# Side-chain swaps in a minibinder for the ORP1 PH domain

The target is the PH domain of human oxysterol-binding protein-related protein 1 (ORP1). The site spans several β-strands, their neighbouring loops and one face of a helix.

Target sequence: LKRYEGPLWKSSRFFGWRLFWVVLEHGVLSWYRKQPDAVHNIYRQGCKHLTQAVCTVKSTDSCLFFIKCFDDTIHGFRVPKNSLQQSREDWLEAIEEHSA

Starting minibinder, 69 residues: MYLSKEEQEALKKEGLSIFEILKKNPGEIKSKYANSFVLNEKDPELVKLWDRLEELVQIYSDGVLEEQQ

Predicted complex (target, then binder):
């Protein structure tokens, strides 16, 4: 499995979306406040194992996806619209590879 | 406003129930990814559930603020 990473908006408690640098590596989804923290693997804000993860989307919102993890937590993410290199589908493919 | 543990668990259970209903009733457009499904946007009741799920996920943000209990 190859490390896959980039910026994603993650749903946050209370009211809104918070930008994180998100890393997929070795079947684990991790999020950091900024890319240098991810590079040095410091100050990780959270992580989830993707074993048996299930994703869902709606066709009318091309940036949004939800992930249900095997621990029954549900997480929302949005791909930044100004991302030139990564689509929601790129993330879904990477997540499938890490959840197999 | 902060939620009690009991309130958080209730919202988590509601979200899981909604997720499973959506998964059992996916749209005709199939995801090309085996571990994914697409909302059935032709069913207004499923769309209402999706909107509620969006709301719940915002309120209970997966324990980002659970801050590693």
């Amino acid at each position: 499995l190859k490390r896959y990473e980039g910026p994603l908006w993650k749903s946050s408690r209370f009211f809104g979306w918070r930008l994180f640098w998100v890393v997929l590596e070795h079947g684990v989804l991790s999020w950091y406040r900024k890319q240098p923290d991810a590079v040095h693997n410091i100050y990780r804000q959270g992580c989830k194992h993707l074993t048996q993860a299930v994703c869902t989307v709606k066709s009318t919102d091309s940036c949004l996806f939800f992930i249900k993890c095997f621990d029954d937590t549900i997480h929302g993410f949005r791909v930044p619209k100004n991302s030139l290199q990564q689509s929601r589908e790129d993330w879904l493919e990477a997540i499938e590879e890490h959840s197999a | 406003m902060y939620l009690s543990k009991e309130e958080q668990e209730a919202l988590k259970k509601e979200g899981l129930s909604i997720f499973e209903i959506l998964k059992k009733n996916p749209g005709e457009i199939k995801s090309k990814y085996a571990n994914s499904f697409v909302l059935n946007e032709k069913d207004p009741e499923l769309v209402k559930l999706w909107d509620r799920l969006e709301e719940l996920v915002q309120i209970y943000s997966d324990g980002v603020l659970e801050e590693q209990q």

All structures and changes in binding described here are computed, and none has been checked by measurement. Each variant is made from, and compared with, the working design, meaning the best one so far.

## Variant 1

Q: Would you expect Y33V+N35T+W50F+L65P to help this binder engage the target?

A: No, it is predicted to hinder engagement greatly. In the starting binder, W50 of helix 2 rests on target T56, V57, K58, L64 and F66. In the binder's loops, Y33 lies against the target helix, N35 hydrogen-bonds to target C55 and S99, and L65 meets target R13 and F14. The variant cannot be placed reliably, so no single swap takes the blame. The start remains the working design.

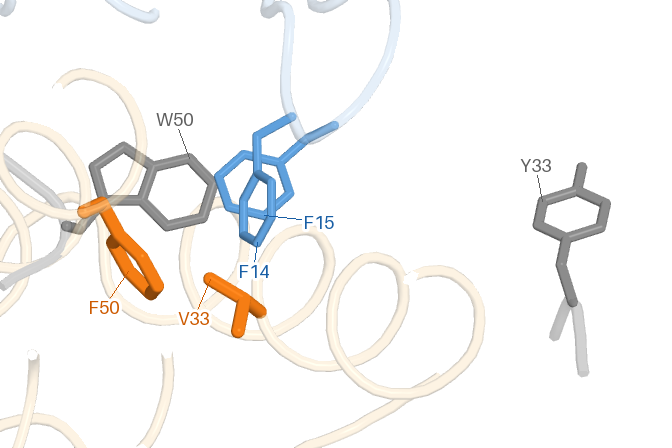
Y33V and W50F near target F14 and F15, with the old binder laid onto the new pose, old side chains gray, new ones orange and target residues blue. Dashes in these pictures mark polar contacts in a single prediction; the text counts only contacts that most of the models share.

## Variant 2

Q: Is the binder predicted to be worse after V38F+D62Y than the working design?

A: Yes, far worse, and both swaps are dropped. V38, on the binder's strand, touches target V57, while D62 in helix 2 forms a salt bridge with target K10. Added bulk or lost charge could be responsible, but the new pose is too uncertain to tell.

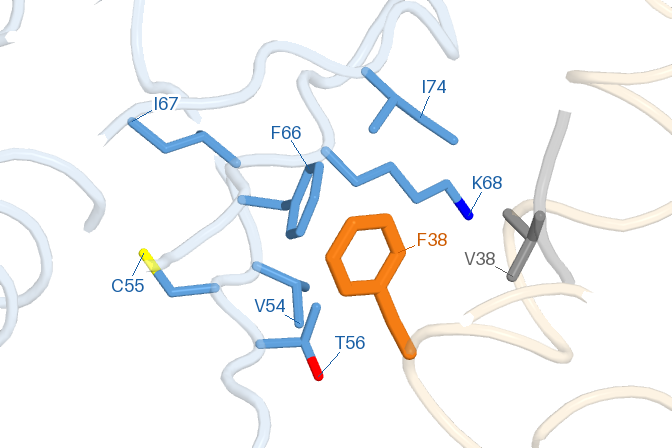
V38F, with the old binder overlaid on the new pose, near target V54, T56, F66 and I74.

## Variant 3

Q: Is Y2E+W50L predicted to improve on the working design?

A: No, it is a step backward and is not kept. Binder position 2 only grazes target R13 before and after. L50 still reaches target K58 and F66 but gives up the tryptophan's contacts with T56, V57 and L64. Leucine is probably too small to cover this largely nonpolar surface.

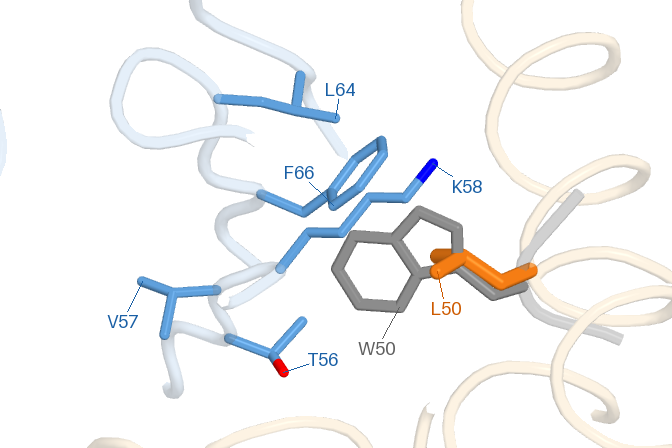
W50L beside target T56, V57, K58, L64 and F66.

## Variant 4

Q: True or false: F19M+L39W+D62I+V64Q strengthens predicted binding.

A: False; it is essentially unchanged, and the working design stays. In helix 1, M19 keeps the phenylalanine's contacts with target T56, K68 and I74 but loses V54. Loop residue W39 still meets target V57 and K58, I62 trades the salt bridge to target K10 for packing against R13, and position 64 goes from marginal contact to nothing steady. The K10 bridge appears dispensable here.

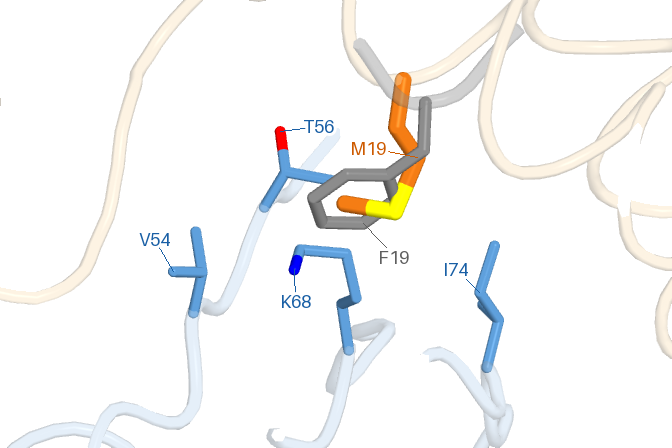
F19M beside target V54, T56, K68 and I74.

## Variant 5

Q: Would E20Q+S36M+W50Q+Q58E outcompete the working design for the target?

A: No, it is expected to lose heavily and is discarded. The swaps remove the charge pairing binder E20 with target K68, enlarge S36 beside target C55, and make position 58 acidic where it hydrogen-bonds to the target G16 backbone. No dependable pose emerges, though replacing binder W50's broad ring with a polar amide is a plausible cause.

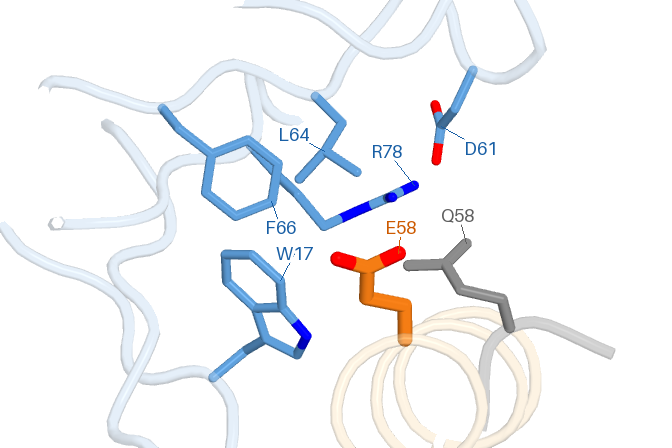
Q58E, with the old binder overlaid on the new pose, near target W17, L64, F66 and R78.

## Variant 6

Q: Does A34R+S36G show enhanced predicted affinity over the working design?

A: No, it is comparable, so neither swap is kept. Loop residue R34 retains its backbone hydrogen bond to target E96 and adds side-chain contact there. G36 loosens the strand's contact with target C55, and binder Y33 loses some contact with the target helix. Gains and losses may cancel.

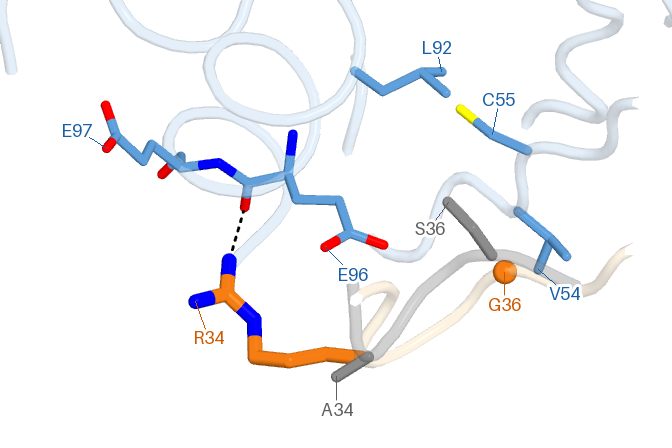
A34R and S36G beside target V54, C55, L92 and E96.

## Variant 7

Q: Would you expect F19W+K23L+W50S+D62Q to help engagement?

A: No, predicted engagement falls sharply, and the working design stands. Binder F19 packs against target V54, T56, K68 and I74, K23 skims target V54, and D62 pairs with target K10. Their replacements cannot be positioned with confidence. Serine at binder position 50 presumably leaves much of the patch around target F66 uncovered.

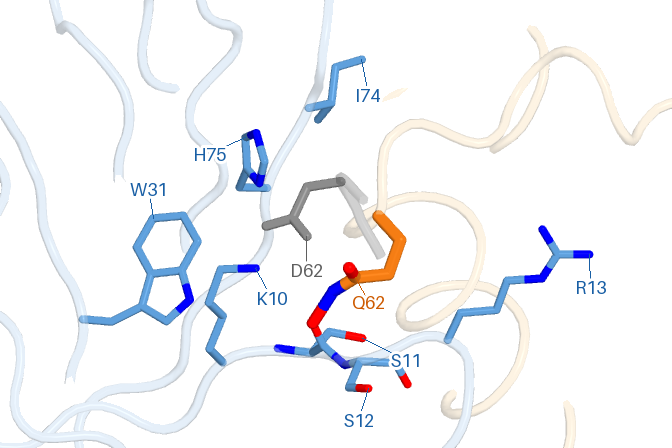
D62Q with target K10, S11, S12, R13 and W31.

## Variant 8

Q: Is the binder worse after Y2D+F37H+V38F+E41Y than the working design?

A: Yes, it is predicted to bind far worse and is set aside. Binder Y2 is peripheral, but F37 pairs its backbone with target C55 and V57 and lays its ring on V54 and T56. Binder V38 touches target V57, and E41 hydrogen-bonds to target S59 and T60. Changing this stretch may upset the strand pairing, although there is no trustworthy pose to show it.

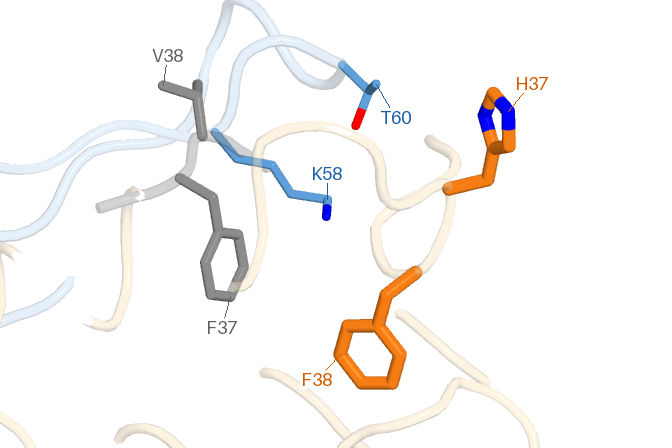
F37H and V38F, with the old binder overlaid on the new pose, near target K58 and T60.

## Variant 9

Q: Is M1L+K12Y+I59E+D62E predicted to be an improvement?

A: No, it is roughly equal and is not carried forward. The longer E62 forms its salt bridge with target R13 instead of K10. L1 gains a backbone hydrogen bond to that arginine, which position 59 still only brushes. In helix 1, Y12 loses the lysine's contact with target D72, perhaps offsetting any gain.

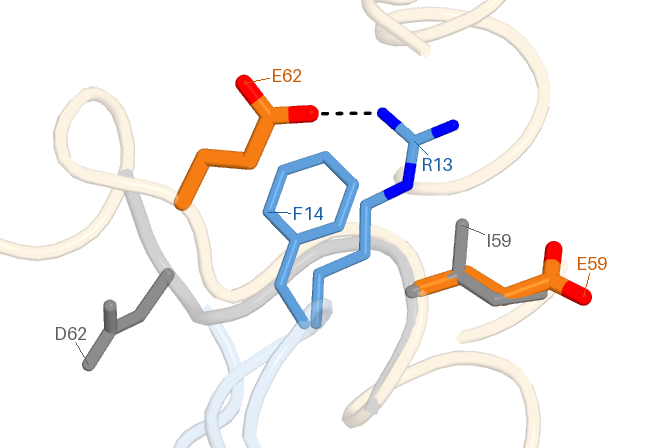
D62E and I59E, with the old binder overlaid on the new pose, near target R13 and F14.

## Variant 10

Q: True or false: N35F+S36F+E41S+W50D strengthens binding.

A: False; predicted binding gets much weaker, and the working design stays. Large rings replace binder N35 and S36 beside target C55, and S41 is probably too short for the glutamate's hydrogen bonds to target S59 and T60. D50 puts a charge where tryptophan covers target L64 and F66. Any of these could hurt, and the pose is unresolved.

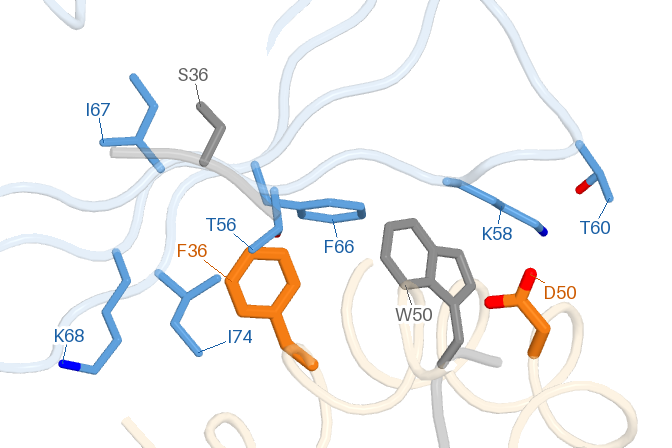
W50D and S36F with target T56, K58, F66 and I74.

## Variant 11

Q: Would F19L+D62H outcompete the working design?

A: Yes, it is predicted to, and it becomes the working design. L19 keeps contact with target K68 and I74 while releasing V54 and T56. H62 gives up the salt bridge to target K10 and lies against R13. Elsewhere, binder N35, E41 and Y60 gain packing on target E96, K58 and T73 respectively, while binder E20 loses its bridge to target K68. The binder may settle more comfortably overall, but neither swap can be credited alone.

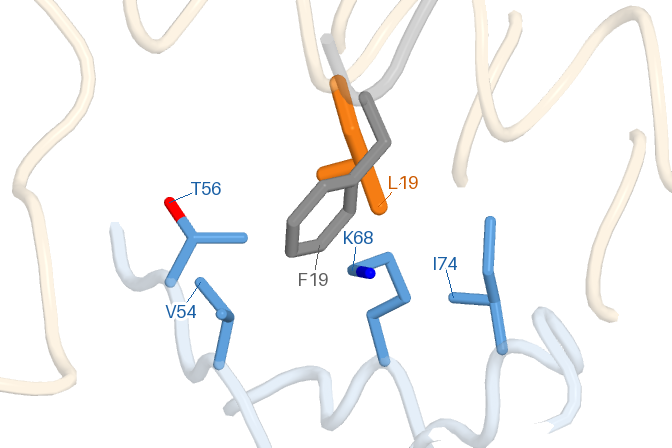
F19L beside target V54, T56, K68 and I74.

## Variant 12

Q: Does L16S+K24Q+Y33A+E67D show enhanced predicted affinity?

A: Yes, slightly, and all four swaps join the working design. In helix 1, S16 only skims target K68 and D72, where leucine packs, and position 24 stays off the interface. A33 keeps target L92 and E96 but loses E89 and E93, while tail position 67 remains marginal. These thinner contacts do not explain the small gain.

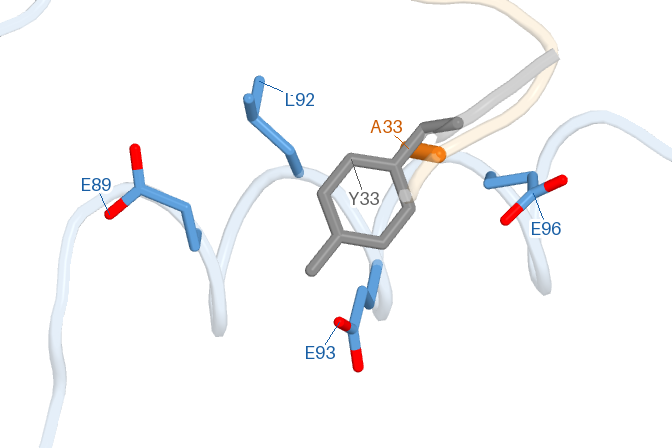
Y33A beside target E89, L92, E93 and E96.

## Variant 13

Q: Would you expect N35F+F37T to help engagement?

A: No, modelled engagement suffers badly, and the pair is dropped. Binder N35 and F37 both pair with the backbone of target C55. F35 cannot make asparagine's side-chain hydrogen bonds to target A53 and S99, and T37 has no ring to cover target V54 and T56. The strand may lose its seating, though no reliable structure shows how.

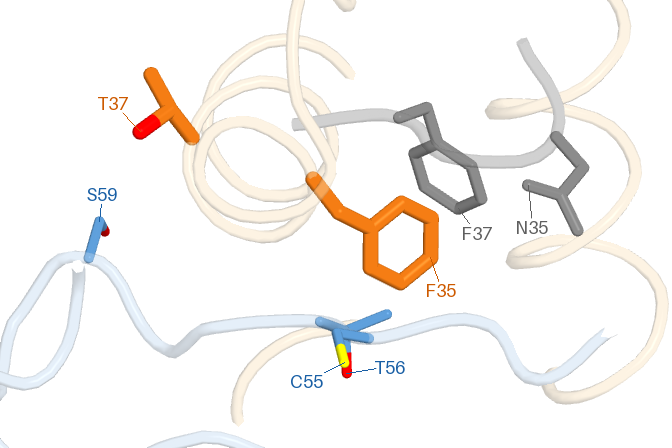
N35F and F37T, with the old binder overlaid on the new pose, near target C55, T56 and S59.

## Variant 14

Q: Is the binder predicted to be worse after D67Q+Q68D?

A: No, about the same, and the working design is unchanged. In the binder's tail, Q67 turns a glancing contact with target W31 and Q45 into packing. Position 68 drifts from target K10 and Q45 toward C47 and K48, hardly touching either pair. The tail may be too mobile for these contacts to add much.

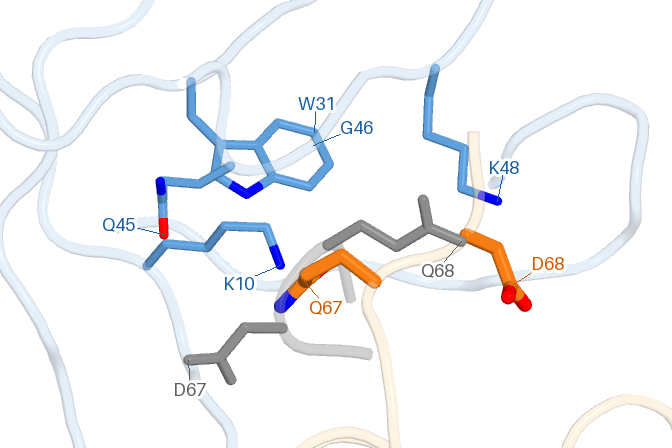
D67Q and Q68D, with the old binder overlaid on the new pose, near target K10, W31, Q45 and K48.

## Variant 15

Q: Is A33R+S36T predicted to improve on the working design?

A: No, the two are roughly equal, so the swaps are left behind. R33 keeps alanine's contacts and adds salt bridges to target E89 and E93. T36 touches target V57 as well as C55, while binder F37 loses its packing on target T56. Surface salt bridges compete with water, which may explain the lack of gain.

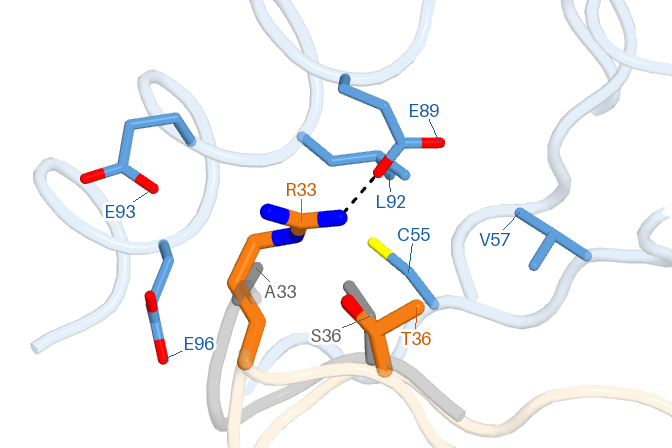
A33R and S36T beside target C55, V57, E89 and E93.

## Variant 16

Q: True or false: W50S+Q69W strengthens binding.

A: False; computed binding is far weaker, and the variant is discarded. At the binder's tip, W69 replaces faint contacts with packing on target W31, T73 and H75. S50, however, only grazes target K58 and loses T56, V57 and F66. A tryptophan in the tail apparently cannot make up for losing the central one.

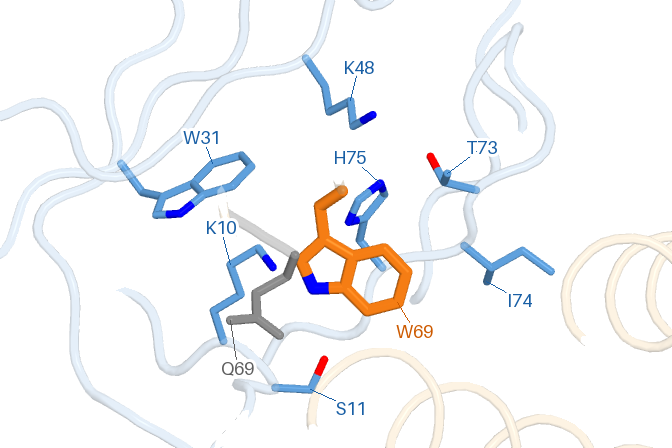
Q69W beside target W31, K48, T73 and H75.

## Variant 17

Q: Would Y2L+N35T outcompete the working design?

A: Yes, it is expected to, and both swaps are kept. L2 touches target R13 more lightly than tyrosine does. T35 retains the backbone pairing with target C55 and packing on E96, but loses the hydrogen bonds to A53 and S99. Binder V57, E66 and Q69 gain contacts with target H75, W31 and K10 respectively. Threonine favors an extended backbone and may steady the entry to the strand, although its effect is not isolated. N35T also appears in variant 1, whose poor showing may therefore stem from its other swaps.

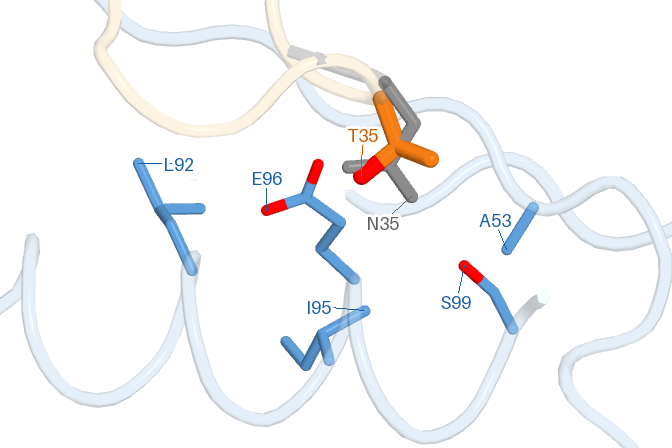
N35T beside target A53, L92, E96 and S99.

## Variant 18

Q: Does S16D+S36Y+V38N+L39H show enhanced predicted affinity?

A: No, it is greatly diminished, and the working design stands. Binder S36, V38 and L39 line up along target C55, V57 and K58, and the swaps make this stretch bulkier and more polar. D16 also brings an acid near target D72. Disturbed strand pairing or charge repulsion is plausible, but the pose is too doubtful to decide.

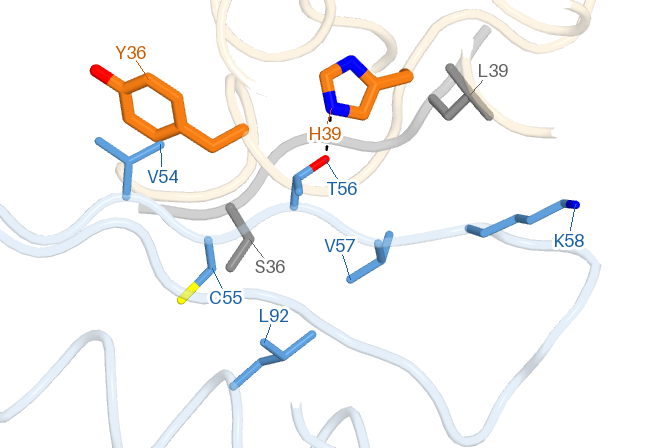
S36Y and L39H beside target C55, T56, V57 and K58.

## The overall best design

Variant 17 is the best overall, with a confidently modelled interface and far better predicted binding than the start. It carries Y2L+L16S+F19L+K24Q+Y33A+N35T+D62H+E67D.

Final sequence: MLLSKEEQEALKKEGSSILEILKQNPGEIKSKAATSFVLNEKDPELVKLWDRLEELVQIYSHGVLEDQQ

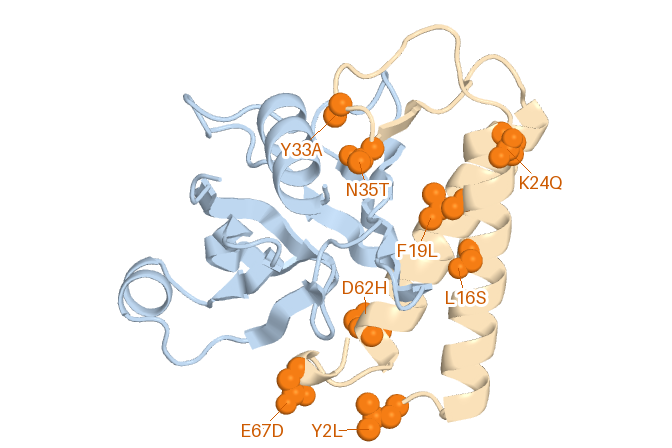
The final complex, with the target pale blue, the binder pale orange and side chains that differ from the start as orange spheres.

## What this target wants from a binder

The predictions favor a short binder strand paired with the backbone of target C55 and V57. The preferred side chains are threonine at binder position 35, something small at 36, phenylalanine at 37 and valine at 38, followed by glutamate at 41 to reach target S59 and T60.

They also favor tryptophan at binder position 50, covering target T56, V57, K58 and F66. Every variant that replaces it fares worse, although each carries other swaps too. Around it, binder L19, L53 and V57 provide aliphatic packing near target F66 and I74, binder E54 pairs with target K58, and binder H62 lies against target R13.

The predictions argue against shrinking binder W50, putting phenylalanine at 35 or bulk at 36, and replacing F37, V38 or E41, again judging from combined swaps. Extra salt bridges from position 33 and extra packing in the tail bring no evident predicted benefit, so the strand and the central tryptophan come first.